# Fitting a minibinder to a phage tail terminator protein

The target is a phage tail terminator protein from Bacillota, or possibly one domain of it. Its site mixes greasy side chains with lysines and exposed backbone, spread over strands, loops and the end of a helix. The chemical problem is to cover the nonpolar surface without leaving the polar groups beside it short of partners.

Target sequence: MLLDDVFEWIKSLDIQFDNYYIGVLDSKKQKSLGVYNLKRAALPIIALGGLKNTSYNIKRISLLIHWNKASDESESKAIELFEILMKAKPKKIGIYDINFIGMLTNGPVDVGRDDNGICEYVIEFEIYYKKQGG

Starting binder, 73 residues: QEMLLDDFLGLSYDDQVEAIKKLGAEGFLRVVKQIKNKEDRRLFVRQLYYAVKDEDPEAVRILKEVWRESFRN

Predicted complex (target, then binder):
Amino acid sequence: MLLDDVFEWIKSLDIQFDNYYIGVLDSKKQKSLGVYNLKRAALPIIALGGLKNTSYNIKRISLLIHWNKASDESESKAIELFEILMKAKPKKIGIYDINFIGMLTNGPVDVGRDDNGICEYVIEFEIYYKKQGG
Amino acid sequence: QEMLLDDFLGLSYDDQVEAIKKLGAEGFLRVVKQIKNKEDRRLFVRQLYYAVKDEDPEAVRILKEVWRESFRN
Repeated sequence: MLLDDVFEWIKSLDIQFDNYYIGVLDSKKQKSLGVYNLKRAALPIIALGGLKNTSYNIKRISLLIHWNKASDESESKAIELFEILMKAKPKKIGIYDINFIGMLTNGPVDVGRDDNGICEYVIEFEIYYKKQGG
Repeated sequence: QEMLLDDFLGLSYDDQVEAIKKLGAEGFLRVVKQIKNKEDRRLFVRQLYYAVKDEDPEAVRILKEVWRESFRN
């Protein structure tokens, strides 16, 4: 699954941002969402329980919500997106059949303000999808 | 009946819901406890609950019970 497949799915959600980015975000623009591969080396949720079968793959995602200078508005937007993702059960993303979406945090993570004073939140999640046939 | 977490995550959504109902609360709690971190257990169960909450009352009842027990050692 490509990051672009995830990006197109995120854009289809019932939530509106002014600007959408993959991998690079223009920090001067407000009301923005960045979609990234999750880069931390931490094991997926299931690796702590042990792996027996690899009939599926995992795509690990980090979302950066770069909203505005108003902390209450920025937090509210981050929670709105988190709740949409918590209820999400897409059958497909791109060509891939989805088995499970798992949130990696209890809510949006406040990561402070950037150099322009814009409030930022991070949402981390995993997409479990079927391996494509040969 | 025993199910590995890995086998559960290899099922389609519909087959996951059927597995929850077949295992019942006690059986599915054993699947959830294969996740070592207690907070990750809660996130896992919560995601499944919100996926079924308007569709399958039996699965909802089971997941609510598993949710309450997932905080215990």

All structures and binding effects described here are computed; none is measured. Each trial makes one mutation in the parent sequence, the best binder so far, and is judged against it.

## Trial 1: D6P

Predicted affinity after D6P stands level with that of the parent sequence. In the binder's first helix, D6 lies against target L51, K52 and Y56, and hydrogen bonds to Y56 and the N53 backbone. Proline makes neither bond and only grazes target T54 and Y56. These bonds seem to add little, perhaps because water serves an exposed aspartate just as well. D6 stays.

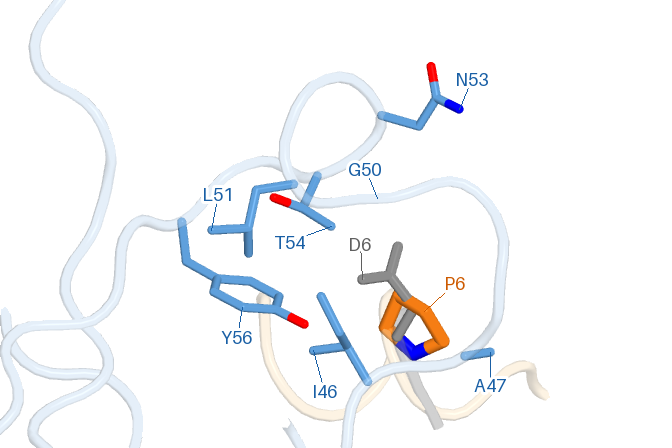
D6P near target L51, N53, T54 and Y56, with the old side chain gray, the new one orange and target residues blue. Dashes in these pictures mark polar contacts in a single prediction; the text goes by what most predictions agree on, which may be fewer bonds.

## Trial 2: Q47K

With Q47K in place, the binder is predicted to outperform the parent sequence. Q47, in the fourth helix, rests on target M86, F100 and I101 and hydrogen bonds to the backbone of L85 and M86. Lysine keeps that packing and the M86 bond, while trading L85 for A88. Its long carbon chain can cover nonpolar surface, and its charged tip plausibly suits the carbonyls exposed where the target helix ends. K47 is carried forward.

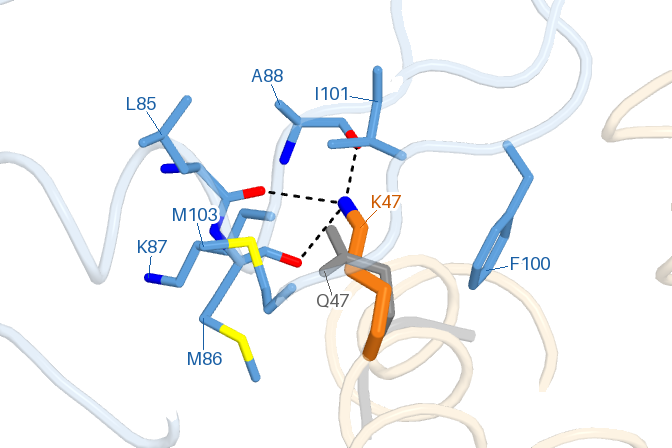
Q47K among target L85, M86, A88, F100 and I101.

## Trial 3: F44I

If the binder undergoes F44I, its complex with the target is expected to form far less readily. F44, in the fourth helix, sits against target F100, and so does isoleucine, so the contacts alone do not explain the drop. A smaller, branched side chain may be a poor substitute for a flat aromatic ring. F44 stays.

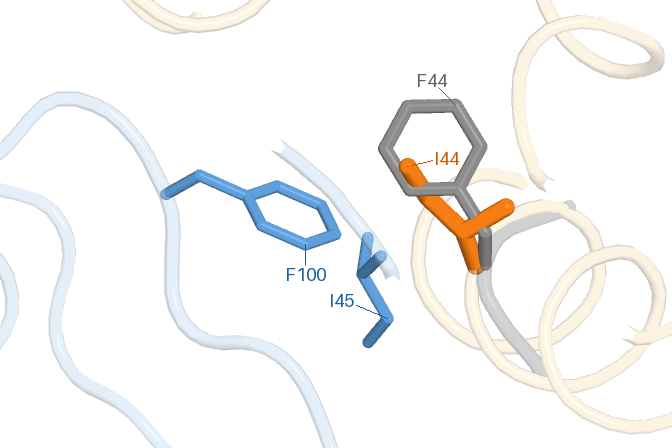
F44I beside target I45 and F100.

## Trial 4: G10L

The predicted verdict on G10L is much worse binding. G10, in the first helix, only skims target S55, Y56, N99 and K130. Leucine presses against S55 and Y56, and the binder backbone at positions 10 and 11 gains hydrogen bonds to target N99. Added contact need not be favorable: the close approach, or the local backbone shape, may require glycine. The mutation is dropped.

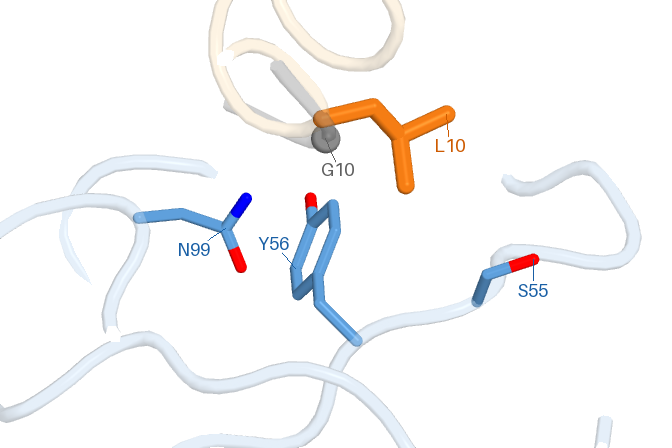
G10L next to target S55, Y56 and N99.

## Trial 5: L4Y

The binding outlook for L4Y is likely neutral. L4, in a loop near the binder's amino terminus, just brushes target L48, and tyrosine finds no lasting partner. A larger ring apparently offers little at this edge of the interface. L4 stays.

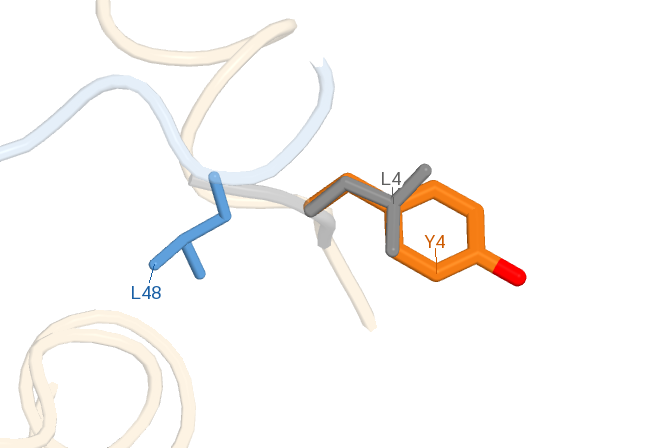
L4Y near target L48.

## Trial 6: Y13Q

Predicted affinity after Y13Q falls far below that of the parent sequence. Y13, in the second helix, lies against target K89, whereas glutamine makes only glancing contact with K89, I98 and N99. An aromatic face is a good resting place for lysine's carbon chain, and losing it probably accounts for the cost. Y13 is retained.

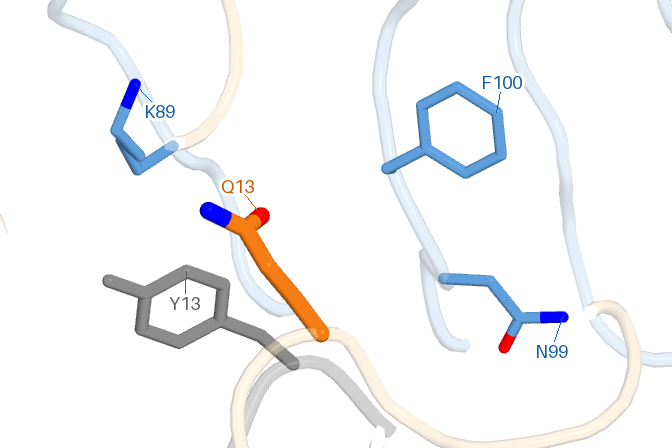
Y13Q with target K89, N99 and F100.

## Trial 7: I35S

With I35S in place, the binder is predicted to underperform the parent sequence. I35, in a binder loop, leans on target I45; serine meets neighboring I46 instead. A small hydroxyl-bearing side chain is likely a poorer cover for these isoleucines than a greasy one. I35 stays.

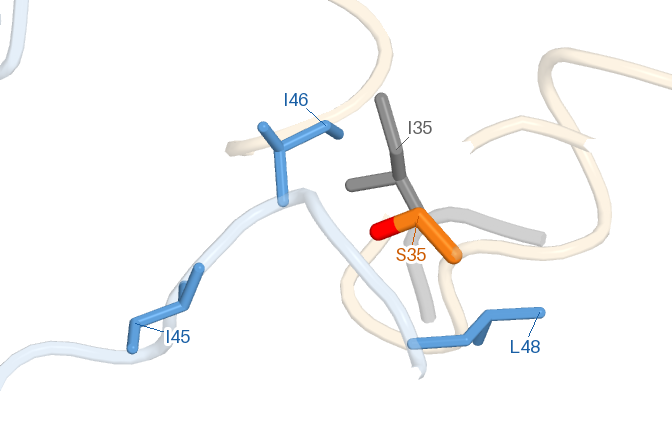
I35S beside target I45, I46 and L48.

## Trial 8: A51N

If the binder undergoes A51N, the complex is expected to form far more readily. A51, late in the fourth helix, hydrogen bonds through its backbone to target K89. Asparagine keeps this bond and adds packing against the lysine. Binder Y13 also gains contact with target I98 and a hydrogen bond to the P90 backbone, while binder I35 picks up target I46. The larger side chain may fill space beside K89 and help seat the tyrosine. N51 joins K47 in the parent sequence.

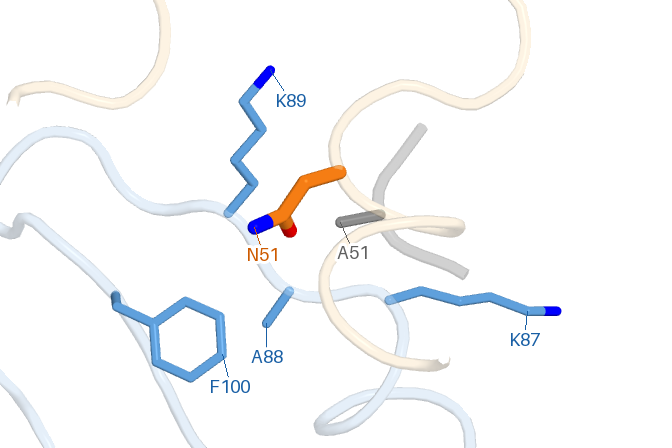
A51N near target K87, A88, K89 and F100.

## Trial 9: D6P

The predicted verdict on D6P, now alongside K47 and N51, is steady binding. Here binder D6 touches target T54 and Y56 and hydrogen bonds to Y56. Proline gives up the bond and makes only faint contact with target G49, T54 and Y56. The same result in two backgrounds strengthens the inference that this aspartate is dispensable, but with no gain, D6 stays.

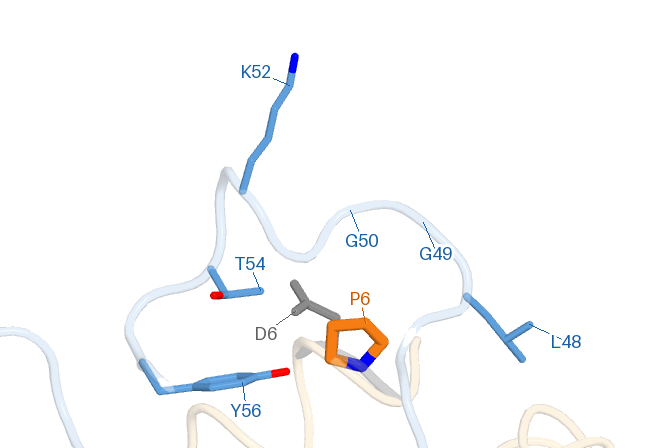
D6P near target G49, T54 and Y56.

## Trial 10: K47V

The binding outlook for K47V is likely strongly negative. Binder K47 spans target M86, F100 and I101 to reach the backbone of M86 and A88. Valine loses all of this and sits against target G102. The binder shifts, and its Y13 loses the bond to target P90. Valine is short, has no polar tip and is ill suited to helices, any of which could contribute. K47 stays.

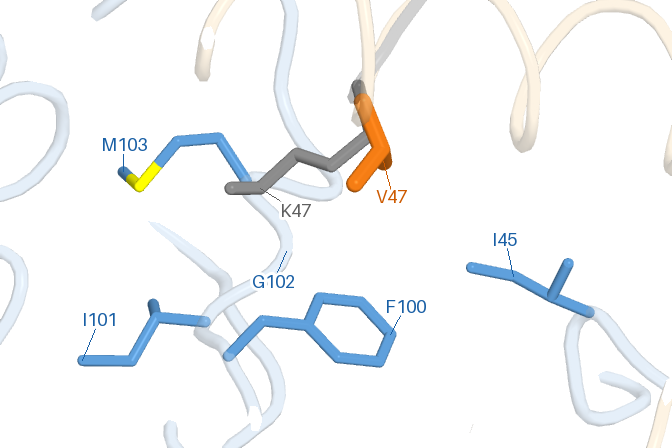
K47V with target F100, I101, G102 and M103, the old binder overlaid on the new pose.

## Trial 11: E55D

Predicted affinity after E55D matches that of the parent sequence. E55, in the loop after the fourth helix, forms a salt bridge with target K89, and the shorter aspartate preserves it. The flexibility of loop and lysine probably absorbs the difference in reach. E55 is kept.

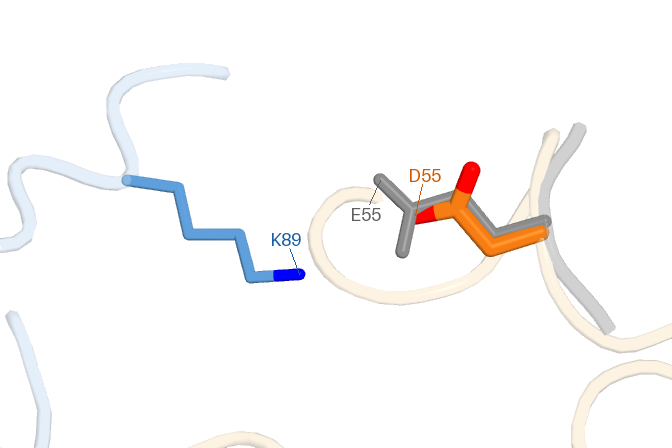
E55D and target K89.

## Trial 12: G10N

With G10N in place, the binder is predicted to do far worse than the parent sequence. Binder G10 passes close to target S55, Y56 and N99, but with asparagine no reliable docked structure emerges, so new contacts cannot be described. Both a polar and a nonpolar replacement fare badly, which suggests that the trouble is having a side chain at all. G10 stays.

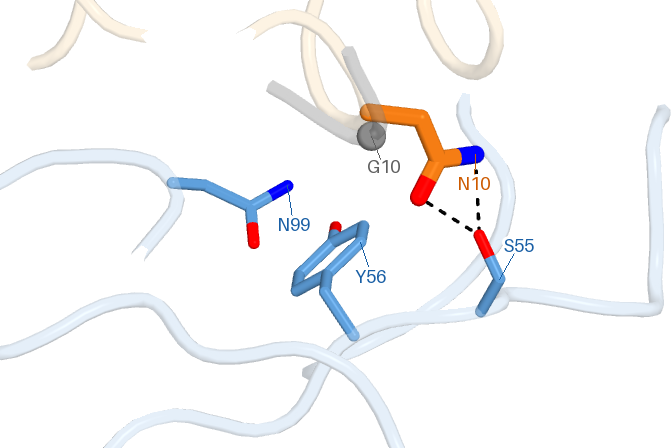
G10N near target S55, Y56 and N99.

## Trial 13: F44Q

If the binder undergoes F44Q, the complex is expected to form much less readily. The packing of binder F44 on target F100 gives way to slight contact with F100 and Y128. The binder moves, and its Y13 loses hold of target P90 and I98. Together with F44I, this suggests that the ring's size and shape matter beyond greasiness alone. F44 is retained.

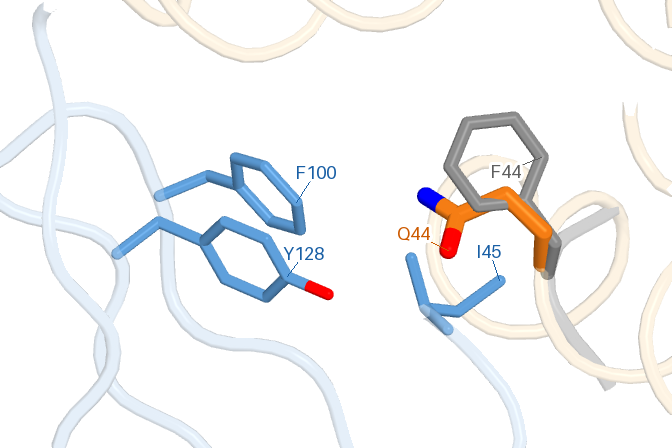
F44Q with target I45, F100 and Y128, the old binder overlaid on the new pose.

## Trial 14: K36P

The predicted verdict on K36P is unchanged binding. K36, in a binder loop, has no persistent target contact, and proline merely grazes target I45 and A47. Next door, binder I35 swaps target I46 for I45. The loop seems to tolerate a stiffer residue without benefiting, so K36 stays.

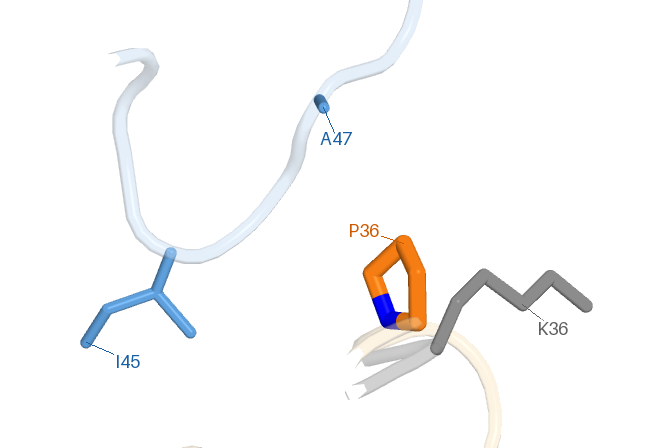
K36P near target I45 and A47.

## Trial 15: E39Q

The binding outlook for E39Q is likely neutral. At this position early in the fourth helix, glutamate and glutamine both only skim target N106. Removing the charge probably matters little because neither is closely engaged. E39 stays.

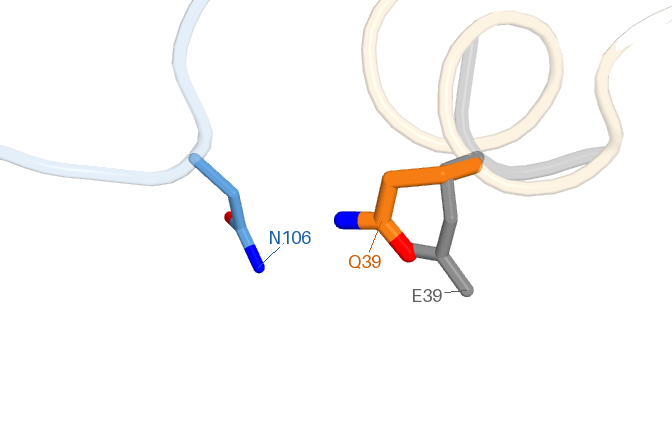
E39Q beside target N106.

## Trial 16: K47Q

Predicted affinity after K47Q stands level with that of the parent sequence. Glutamine keeps the hydrogen bond to the target M86 backbone and the packing on F100 and I101, but loses the A88 bond and the packing on M86. Binder L43 and R46 gain contacts around target T105, which may compensate. Lysine's advantage in trial 2 thus appears to depend on context: with N51 present, either long, polar-tipped residue serves. K47 stays.

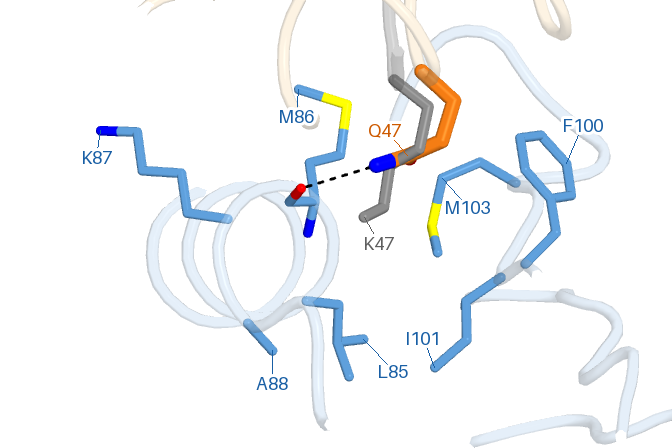
K47Q among target M86, A88, F100 and I101.

## What this target wants

The best design carries Q47K and A51N, and is predicted to bind far better than the starting binder, with a confidently modelled interface.

Final sequence: QEMLLDDFLGLSYDDQVEAIKKLGAEGFLRVVKQIKNKEDRRLFVRKLYYNVKDEDPEAVRILKEVWRESFRN

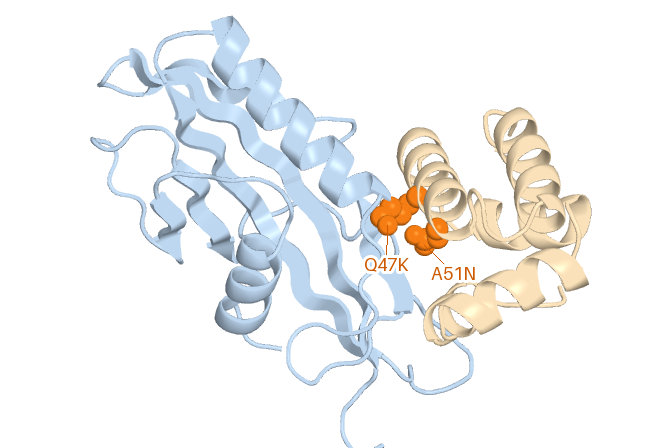
The final complex, with the target pale blue, the binder pale orange and side chains that differ from the start as orange spheres.

The predictions favor a binder organized around target F100 and K89. Against F100, they favor phenylalanine at binder position 44, flanked by L9 and L48, which make contact but are not varied here. Position 47 calls for a long side chain, lysine or glutamine, that crosses nonpolar surface and donates a hydrogen bond to the M86 backbone. Around target K89, they favor tyrosine at binder position 13 and asparagine at 51, with either acid at 55 supplying a salt bridge.

Binder position 10 is best left as glycine, and 35 nonpolar to meet target I45 and I46. Positions 4, 6, 36 and 39 tolerate the changes tried, without predicted gain. The changes to avoid are adding a side chain at 10, removing the ring at 13 or 44, and placing a short branched residue at 47 or a small polar one at 35.